# Mutating a minibinder against a bacterial N-6 adenine-specific DNA methylase

The target, a bacterial N-6 adenine-specific DNA methylase or one domain of it: MGGVLNMDPVLIQALQEVSDPEFPISIVDMGLIYGVEMQGNTAHVTMTYTSTGCGCMQWIESDIKKRLLQEESVLEVEIEVVWSPAWTVDQMSEAGKKILKSWGVSSK

The starting binder, a helical protein of 83 residues: SRRRLVERFIERRARFLRRLIERVRNREDRREYRRALERIRDRLVELILELMPGASPEEIEDFIRRAGAFRLLFRLIEERINQ

Structure prediction before any mutation:
Amino acid sequence: MGGVLNMDPVLIQALQEVSDPEFPISIVDMGLIYGVEMQGNTAHVTMTYTSTGCGCMQWIESDIKKRLLQEESVLEVEIEVVWSPAWTVDQMSEAGKKILKSWGVSSK
Amino acid sequence: SRRRLVERFIERRARFLRRLIERVRNREDRREYRRALERIRDRLVELILELMPGASPEEIEDFIRRAGAFRLLFRLIEERINQ
Repeated sequence: MGGVLNMDPVLIQALQEVSDPEFPISIVDMGLIYGVEMQGNTAHVTMTYTSTGCGCMQWIESDIKKRLLQEESVLEVEIEVVWSPAWTVDQMSEAGKKILKSWGVSSK
Repeated sequence: SRRRLVERFIERRARFLRRLIERVRNREDRREYRRALERIRDRLVELILELMPGASPEEIEDFIRRAGAFRLLFRLIEERINQ
């Protein structure tokens, strides 16, 4: 990646609970989060999507805001969507890749 | 019906991915990718019916073309073929 952005450990842990609506993989395991940090009482998220024009973006961004506003220190959330560097599958965690391949193993 | 229309549009995309999966050398990987494709297909039908009830056929087709799950599956399969 070009620049290195901060990954606030409390905020990144919170984002583990936000999933892609198309399957149950967290946006963190998908490698969509490039940075998340506090700027005063505002959580600033820098993120991408697997391809431009993803149809689920507004739902994902709404879920991010809802989840981060649950943290005591967060009064506002700002999301910056970037397309550079472009997302690649190498950004997925190994857990995320396994979930995709085995989606629905033993689930209802 | 609207469900049948959505299913037909999704099946056109799924057929391409189904052919691509057959190029993966490892048998277990092929089986898992087939399962993932079926679940993505079923999930997208439900998403479109639930979240886009008034969408035109053109809007449905555009959503399917841009669906991140199909694009992600394609990239993962392609990576596996090249390994």

The target site is mostly loops, including P21 to F23, T50 to G55, W87 and G104 to S107. Helices supply C56, W59, V89 and L100 to W103.

Every structure and binding effect described here is computed rather than measured. Each mutant is made from, and compared with, the parent sequence, meaning the best design so far.

## A36L

The predicted effect of A36L, in binder helix 2, on binding is neutral. Neither the starting binder nor this mutant can be placed reliably on the target, so there are no contacts to compare. The parent sequence stays.

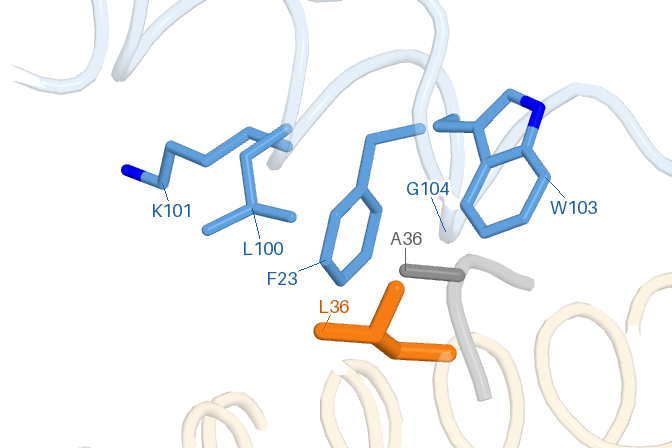
A36L near target F23, L100, W103 and G104, with the old side chain gray, the new one orange and target residues blue. Throughout, dashed lines are the polar contacts of just the one model drawn; the discussion ignores those that don't recur across predictions.

## A36W and R39F

After A36W and R39F, both in helix 2, predicted binding is about unchanged. This mutant does take a defined position: W36 lies against target L100 and hydrogen-bonds to its backbone, while F39 meets target P24 and W103. Plausible contacts need not add up to an advantage, and neither mutation is kept.

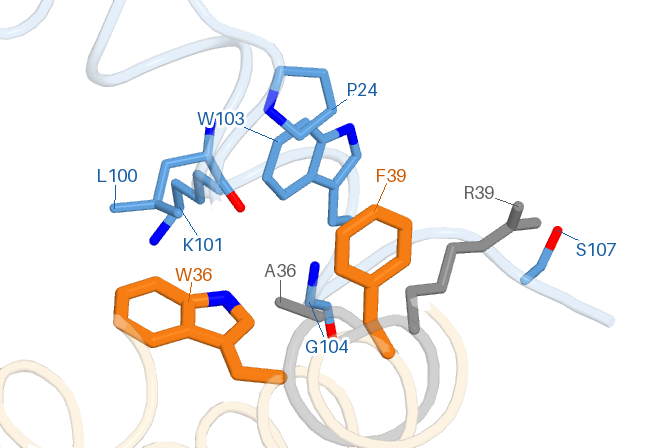
A36W and R39F with target P24, L100 and W103.

## D29Q and A69F

Together, D29Q in helix 2 and A69F in helix 4 are predicted to make the binder bind worse. One removes a charge and the other adds a bulky ring, but without a reliable placement, contacts cannot explain the loss. Both are dropped.

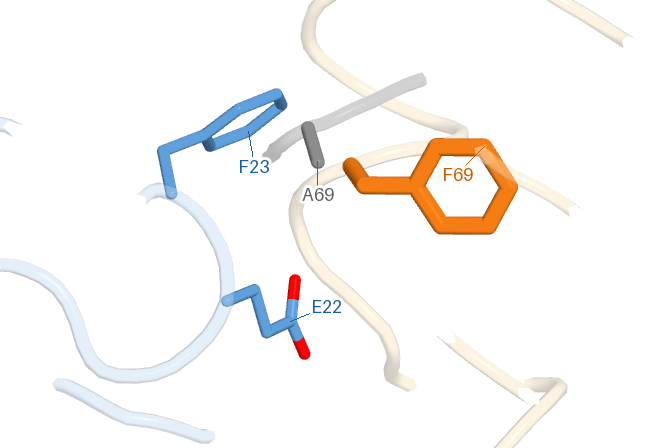
A69F beside target E22 and F23.

## L76F

Once L76F is made in helix 4, the binder is expected to grip the target more tightly than the parent sequence does. The previously uncertain complex becomes defined, with F76 resting against target V89, L100, V105, S106 and S107. A broad, nonpolar ring probably fills this largely hydrophobic patch better than leucine. L76F is carried forward.

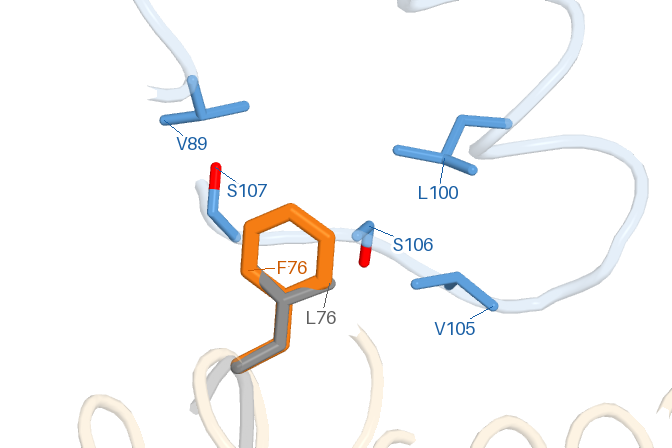
L76F among target V89, L100, V105, S106 and S107, with the old binder laid onto the new pose.

## A36G

Modelled engagement of the target intensifies greatly with A36G. Alanine rested against target G104, whereas glycine forms a backbone-to-backbone hydrogen bond with target W103. Removing the methyl group apparently lets helix 2 come close enough for the main chains to meet. A36G joins L76F in the parent sequence.

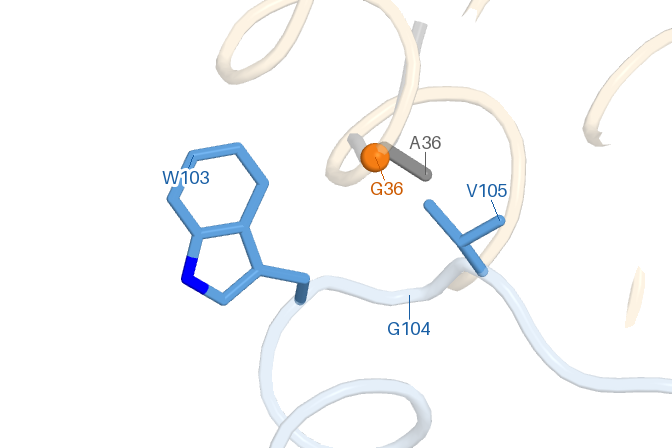
A36G beside target W103, G104 and V105.

## R43Y and L73F

The computed effect of R43Y in helix 2 with L73F in helix 4 is strongly unfavorable. In the parent sequence, R43 hydrogen-bonds to the backbone of target P21 and lies along target E22 and W103, while L73 touches target V105. The mutant has no dependable placement and is set aside. A lost hydrogen bond or crowding by either ring could be responsible.

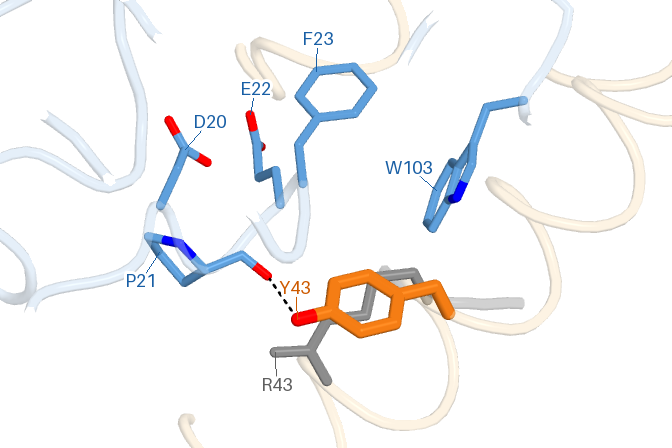
R43Y with target P21, E22, F23 and W103.

## R35Q and R80Q

After R35Q in helix 2 and R80Q in helix 4, predicted binding is sharply reduced. R35 had a hydrogen bond to the backbone of target S102, R80 had no consistent partner, and the mutant no longer settles on the target. Losing two positive charges may matter, but this pair cannot show which mutation does the harm. Neither is kept.

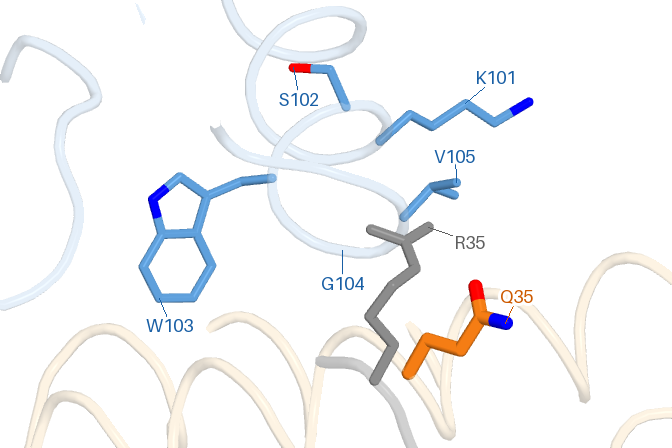
R35Q near target K101, S102 and W103.

## G36L

G36L is predicted to make the binder bind far worse. The defined complex disappears, along with glycine's backbone bond to target W103, suggesting that leucine is too large for this close approach. Leucine was probably harmless earlier because the starting binder had no settled fit to spoil. G36 stays.

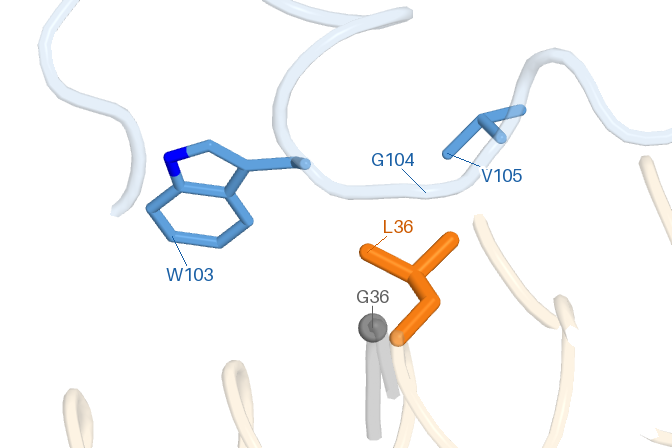
G36L beside target W103, G104 and V105.

## F76Y

With F76Y, the binder is expected to hold the target far more loosely than the parent sequence does. F76 sat against target V89 and V105 to S107, while the tyrosine mutant cannot be positioned with confidence. The only addition is a hydroxyl, which may lack room or a hydrogen-bonding partner in this patch. F76 is retained.

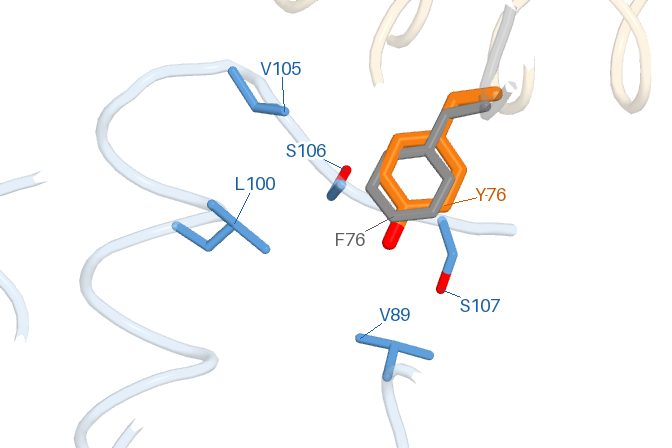
F76Y among target V89, L100, V105, S106 and S107, with the mutant laid onto the earlier design's pose.

## E22R and L51K

Predicted engagement strengthens with the binder mutations E22R, in helix 1, and L51K, in helix 2. Binder position 22 has no lasting target contact before or after. K51 lies against target W59 as leucine did, and binder I40 gains a contact with target F23.

Lysine can offer its hydrocarbon stem to a ring while keeping its charge in water. Both mutations also make the binder more positive, which may suit the acidic target. Neither can be credited alone, and both enter the parent sequence.

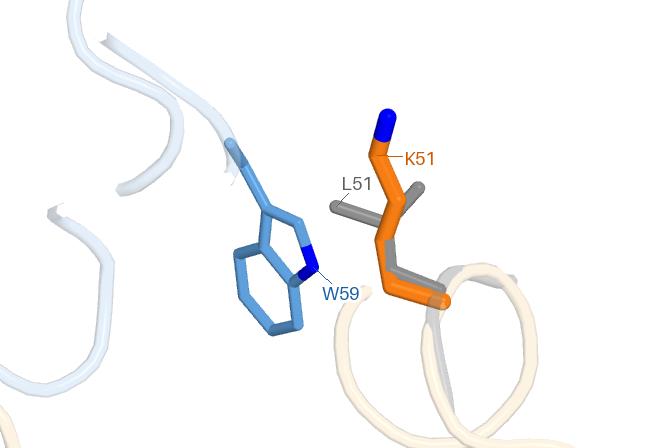
L51K against target W59.

## E79Q

E79Q, in helix 4, has essentially no computed effect on binding. Glutamate and glutamine both only graze target S107, so the charge at this edge of the interface seems to matter little. The parent sequence is unchanged.

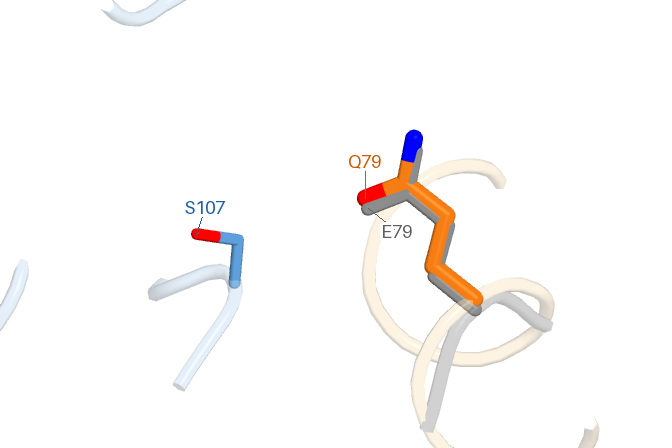
E79Q beside target S107.

## I40G and L73V

After I40G in helix 2 and L73V in helix 4, modelled binding falls steeply. I40 pressed against target F23 and W103, whereas glycine scarcely reaches W103. The binder shifts, and position 73 trades target V105 for F23 and W103.

Binder R43 and L72 pick up contacts with target P24 and L100, respectively, but binder Y33, R35 and R66 lose hydrogen bonds to the target backbone at S106, S102 and G55. Shrinking two hydrophobic side chains probably removes support that kept those bonds aligned. The pair is discarded.

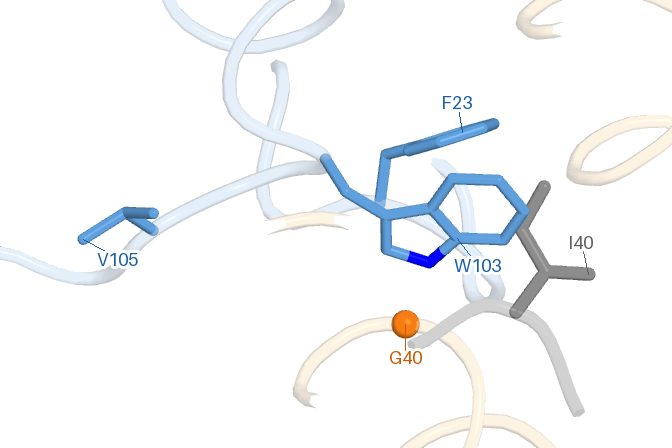
I40G with target F23, W103 and V105.

## R35T

R35T is predicted to leave the binder binding much as before. Threonine gives up arginine's hydrogen bond to the backbone of target S102 and only brushes target W103. Binder I40 loses its contact with target F23, while binder E32 gains a salt bridge to target K101, which may compensate. R35 remains, although it appears replaceable.

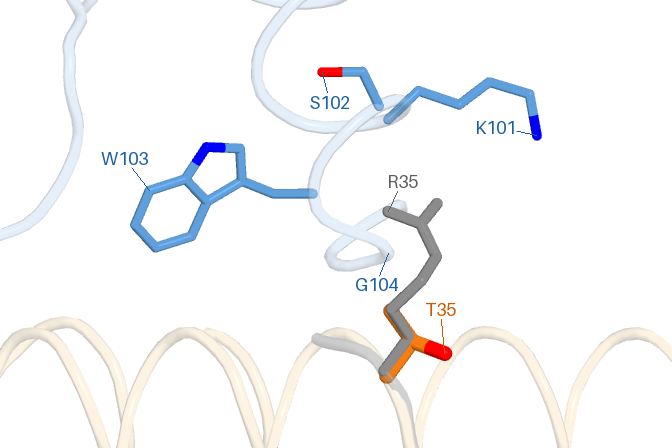
R35T near target K101, S102, W103 and G104.

## E32A

Once E32A is made in helix 2, the binder is expected to grip about as tightly as the parent sequence. Glutamate only skimmed target G104, and alanine skims target W103 and G104. The bond from binder R35 to target S102 is lost, again suggesting that it is dispensable. E32A is not adopted.

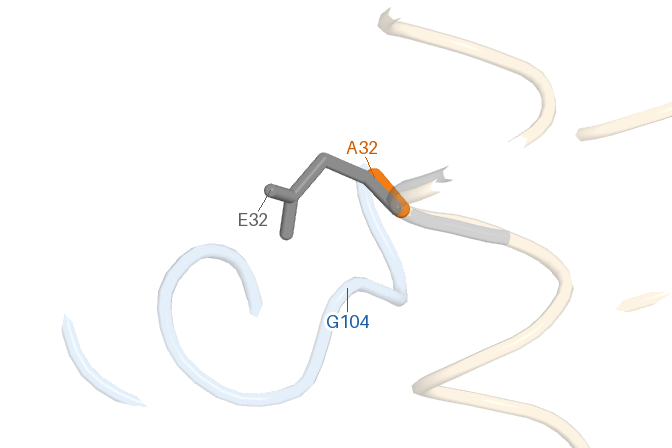
E32A beside target G104.

## K51W

Modelled engagement of the target wanes with K51W. Both side chains lie against target W59, so the contacts do not explain the decline. Lysine's charge or flexibility may serve better here than extra hydrophobic surface, and K51 stays.

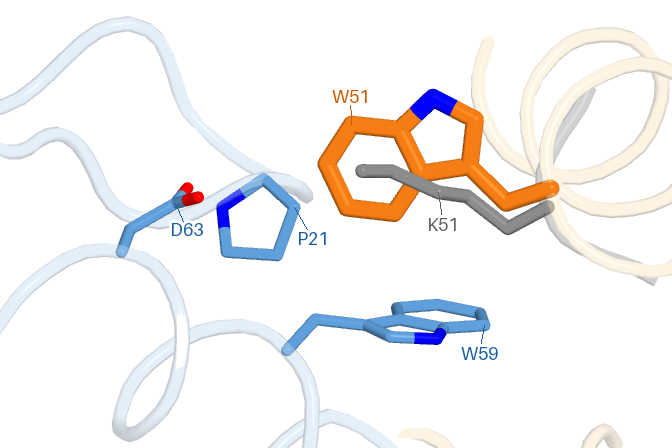
K51W with target P21, W59 and D63.

## L47N and M52L

The predicted effect of L47N in helix 2 with M52L in the following loop is strongly unfavorable. L47 covered target P21 and W59, whereas asparagine makes a hydrogen bond to the P21 backbone instead. Binder position 52 touches target W59 either way.

Binder I40 gains a contact with target E22, and binder R43 gains bonds to the target backbone at D20 and F23. However, binder R66 loses its bonds to target G53 and G55, and binder G68 its bond to target E22. A polar residue at 47 may unsettle this side of the interface, though M52L could contribute. Both are dropped.

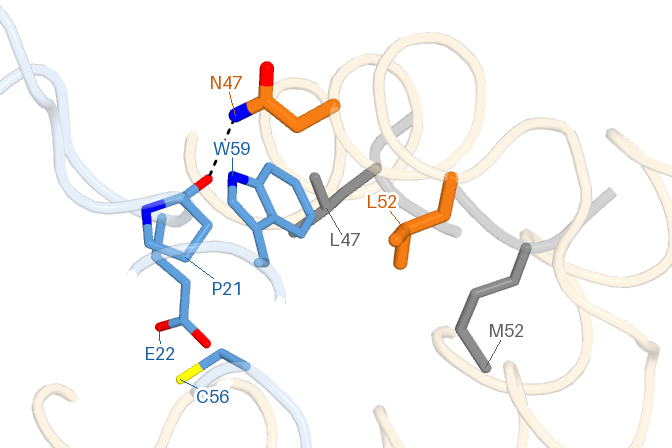
L47N and M52L with target P21, E22, C56 and W59.

## R66H

After R66H, in helix 3, computed binding is about the same. Arginine hydrogen-bonded to the backbone of target G53 and, through its own backbone, to that of target G55. Histidine simply rests on G53, and binder R75 loses its bond to target T50. The contacts do not reveal why these losses cost so little. The parent sequence keeps R66.

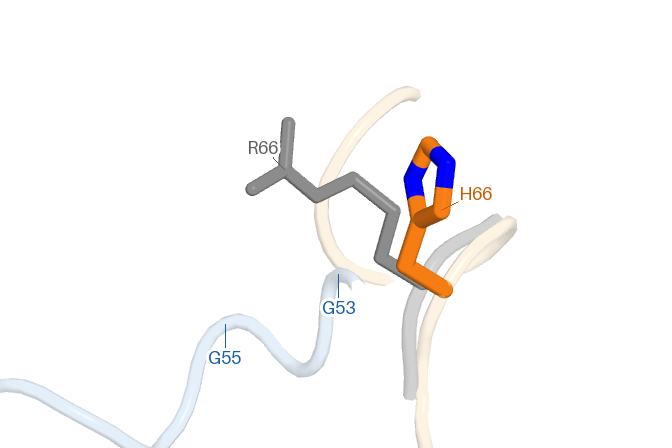
R66H beside target G53 and G55.

## G36W

G36W is predicted to make the binder bind much worse. Tryptophan contacts target L100 and W103, and binder E32 now leans on target G104, but glycine's backbone bond to W103 is gone. So are the bonds from binder Y33 to target S106 and from binder R35 and R39 to target S102. The large ring likely props helix 2 away from the target backbone, and the mutation is not kept.

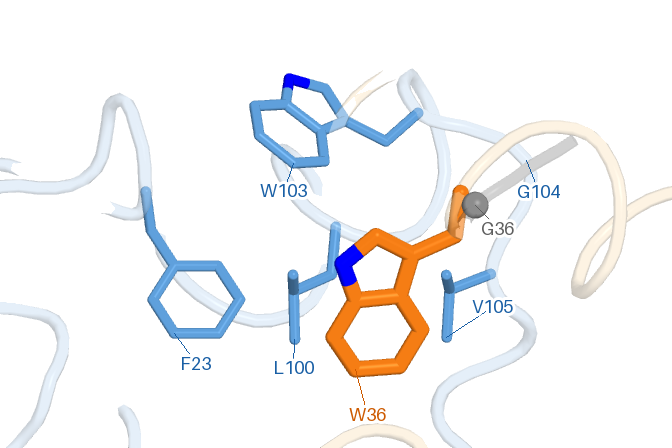
G36W with target F23, L100, W103, G104 and V105.

## The resulting binder and what the target favors

The best design of the series carries E22R, A36G, L51K and L76F. It has a confidently modelled interface and is predicted to bind far better than the starting binder.

Its sequence: SRRRLVERFIERRARFLRRLIRRVRNREDRREYRRGLERIRDRLVELILEKMPGASPEEIEDFIRRAGAFRLLFRFIEERINQ

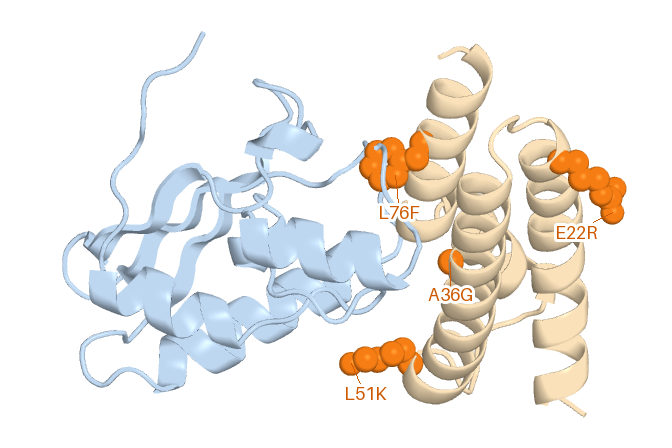
The whole final complex, with the target pale blue, the binder pale orange and side chains that differ from the start as orange spheres.

The predictions favor an interface carried mainly by binder helices 2 and 4. The clearest preferences are glycine at 36, whose backbone meets that of target W103, and phenylalanine at 76, against target V89, L100 and V105.

They also favor keeping hydrophobic side chains at binder I40, L47 and L73, facing target F23, W103, P21, W59 and V105, and arginine at 43, reaching the backbone of target P21. Positive residues at binder 22 and 51 are favored together. All of this evidence comes from paired mutations, so it is less certain for any one position. Binder positions 32, 35, 66 and 79 each tolerate the single replacement tried.

Once the binder has a defined fit, the predictions argue against bulk at 36, a hydroxyl on the ring at 76 and tryptophan at 51. They also disfavor the paired changes that put rings at 43 and 73, shrink 40 and 73, neutralize 35 and 80, or combine a polar 47 with leucine at 52.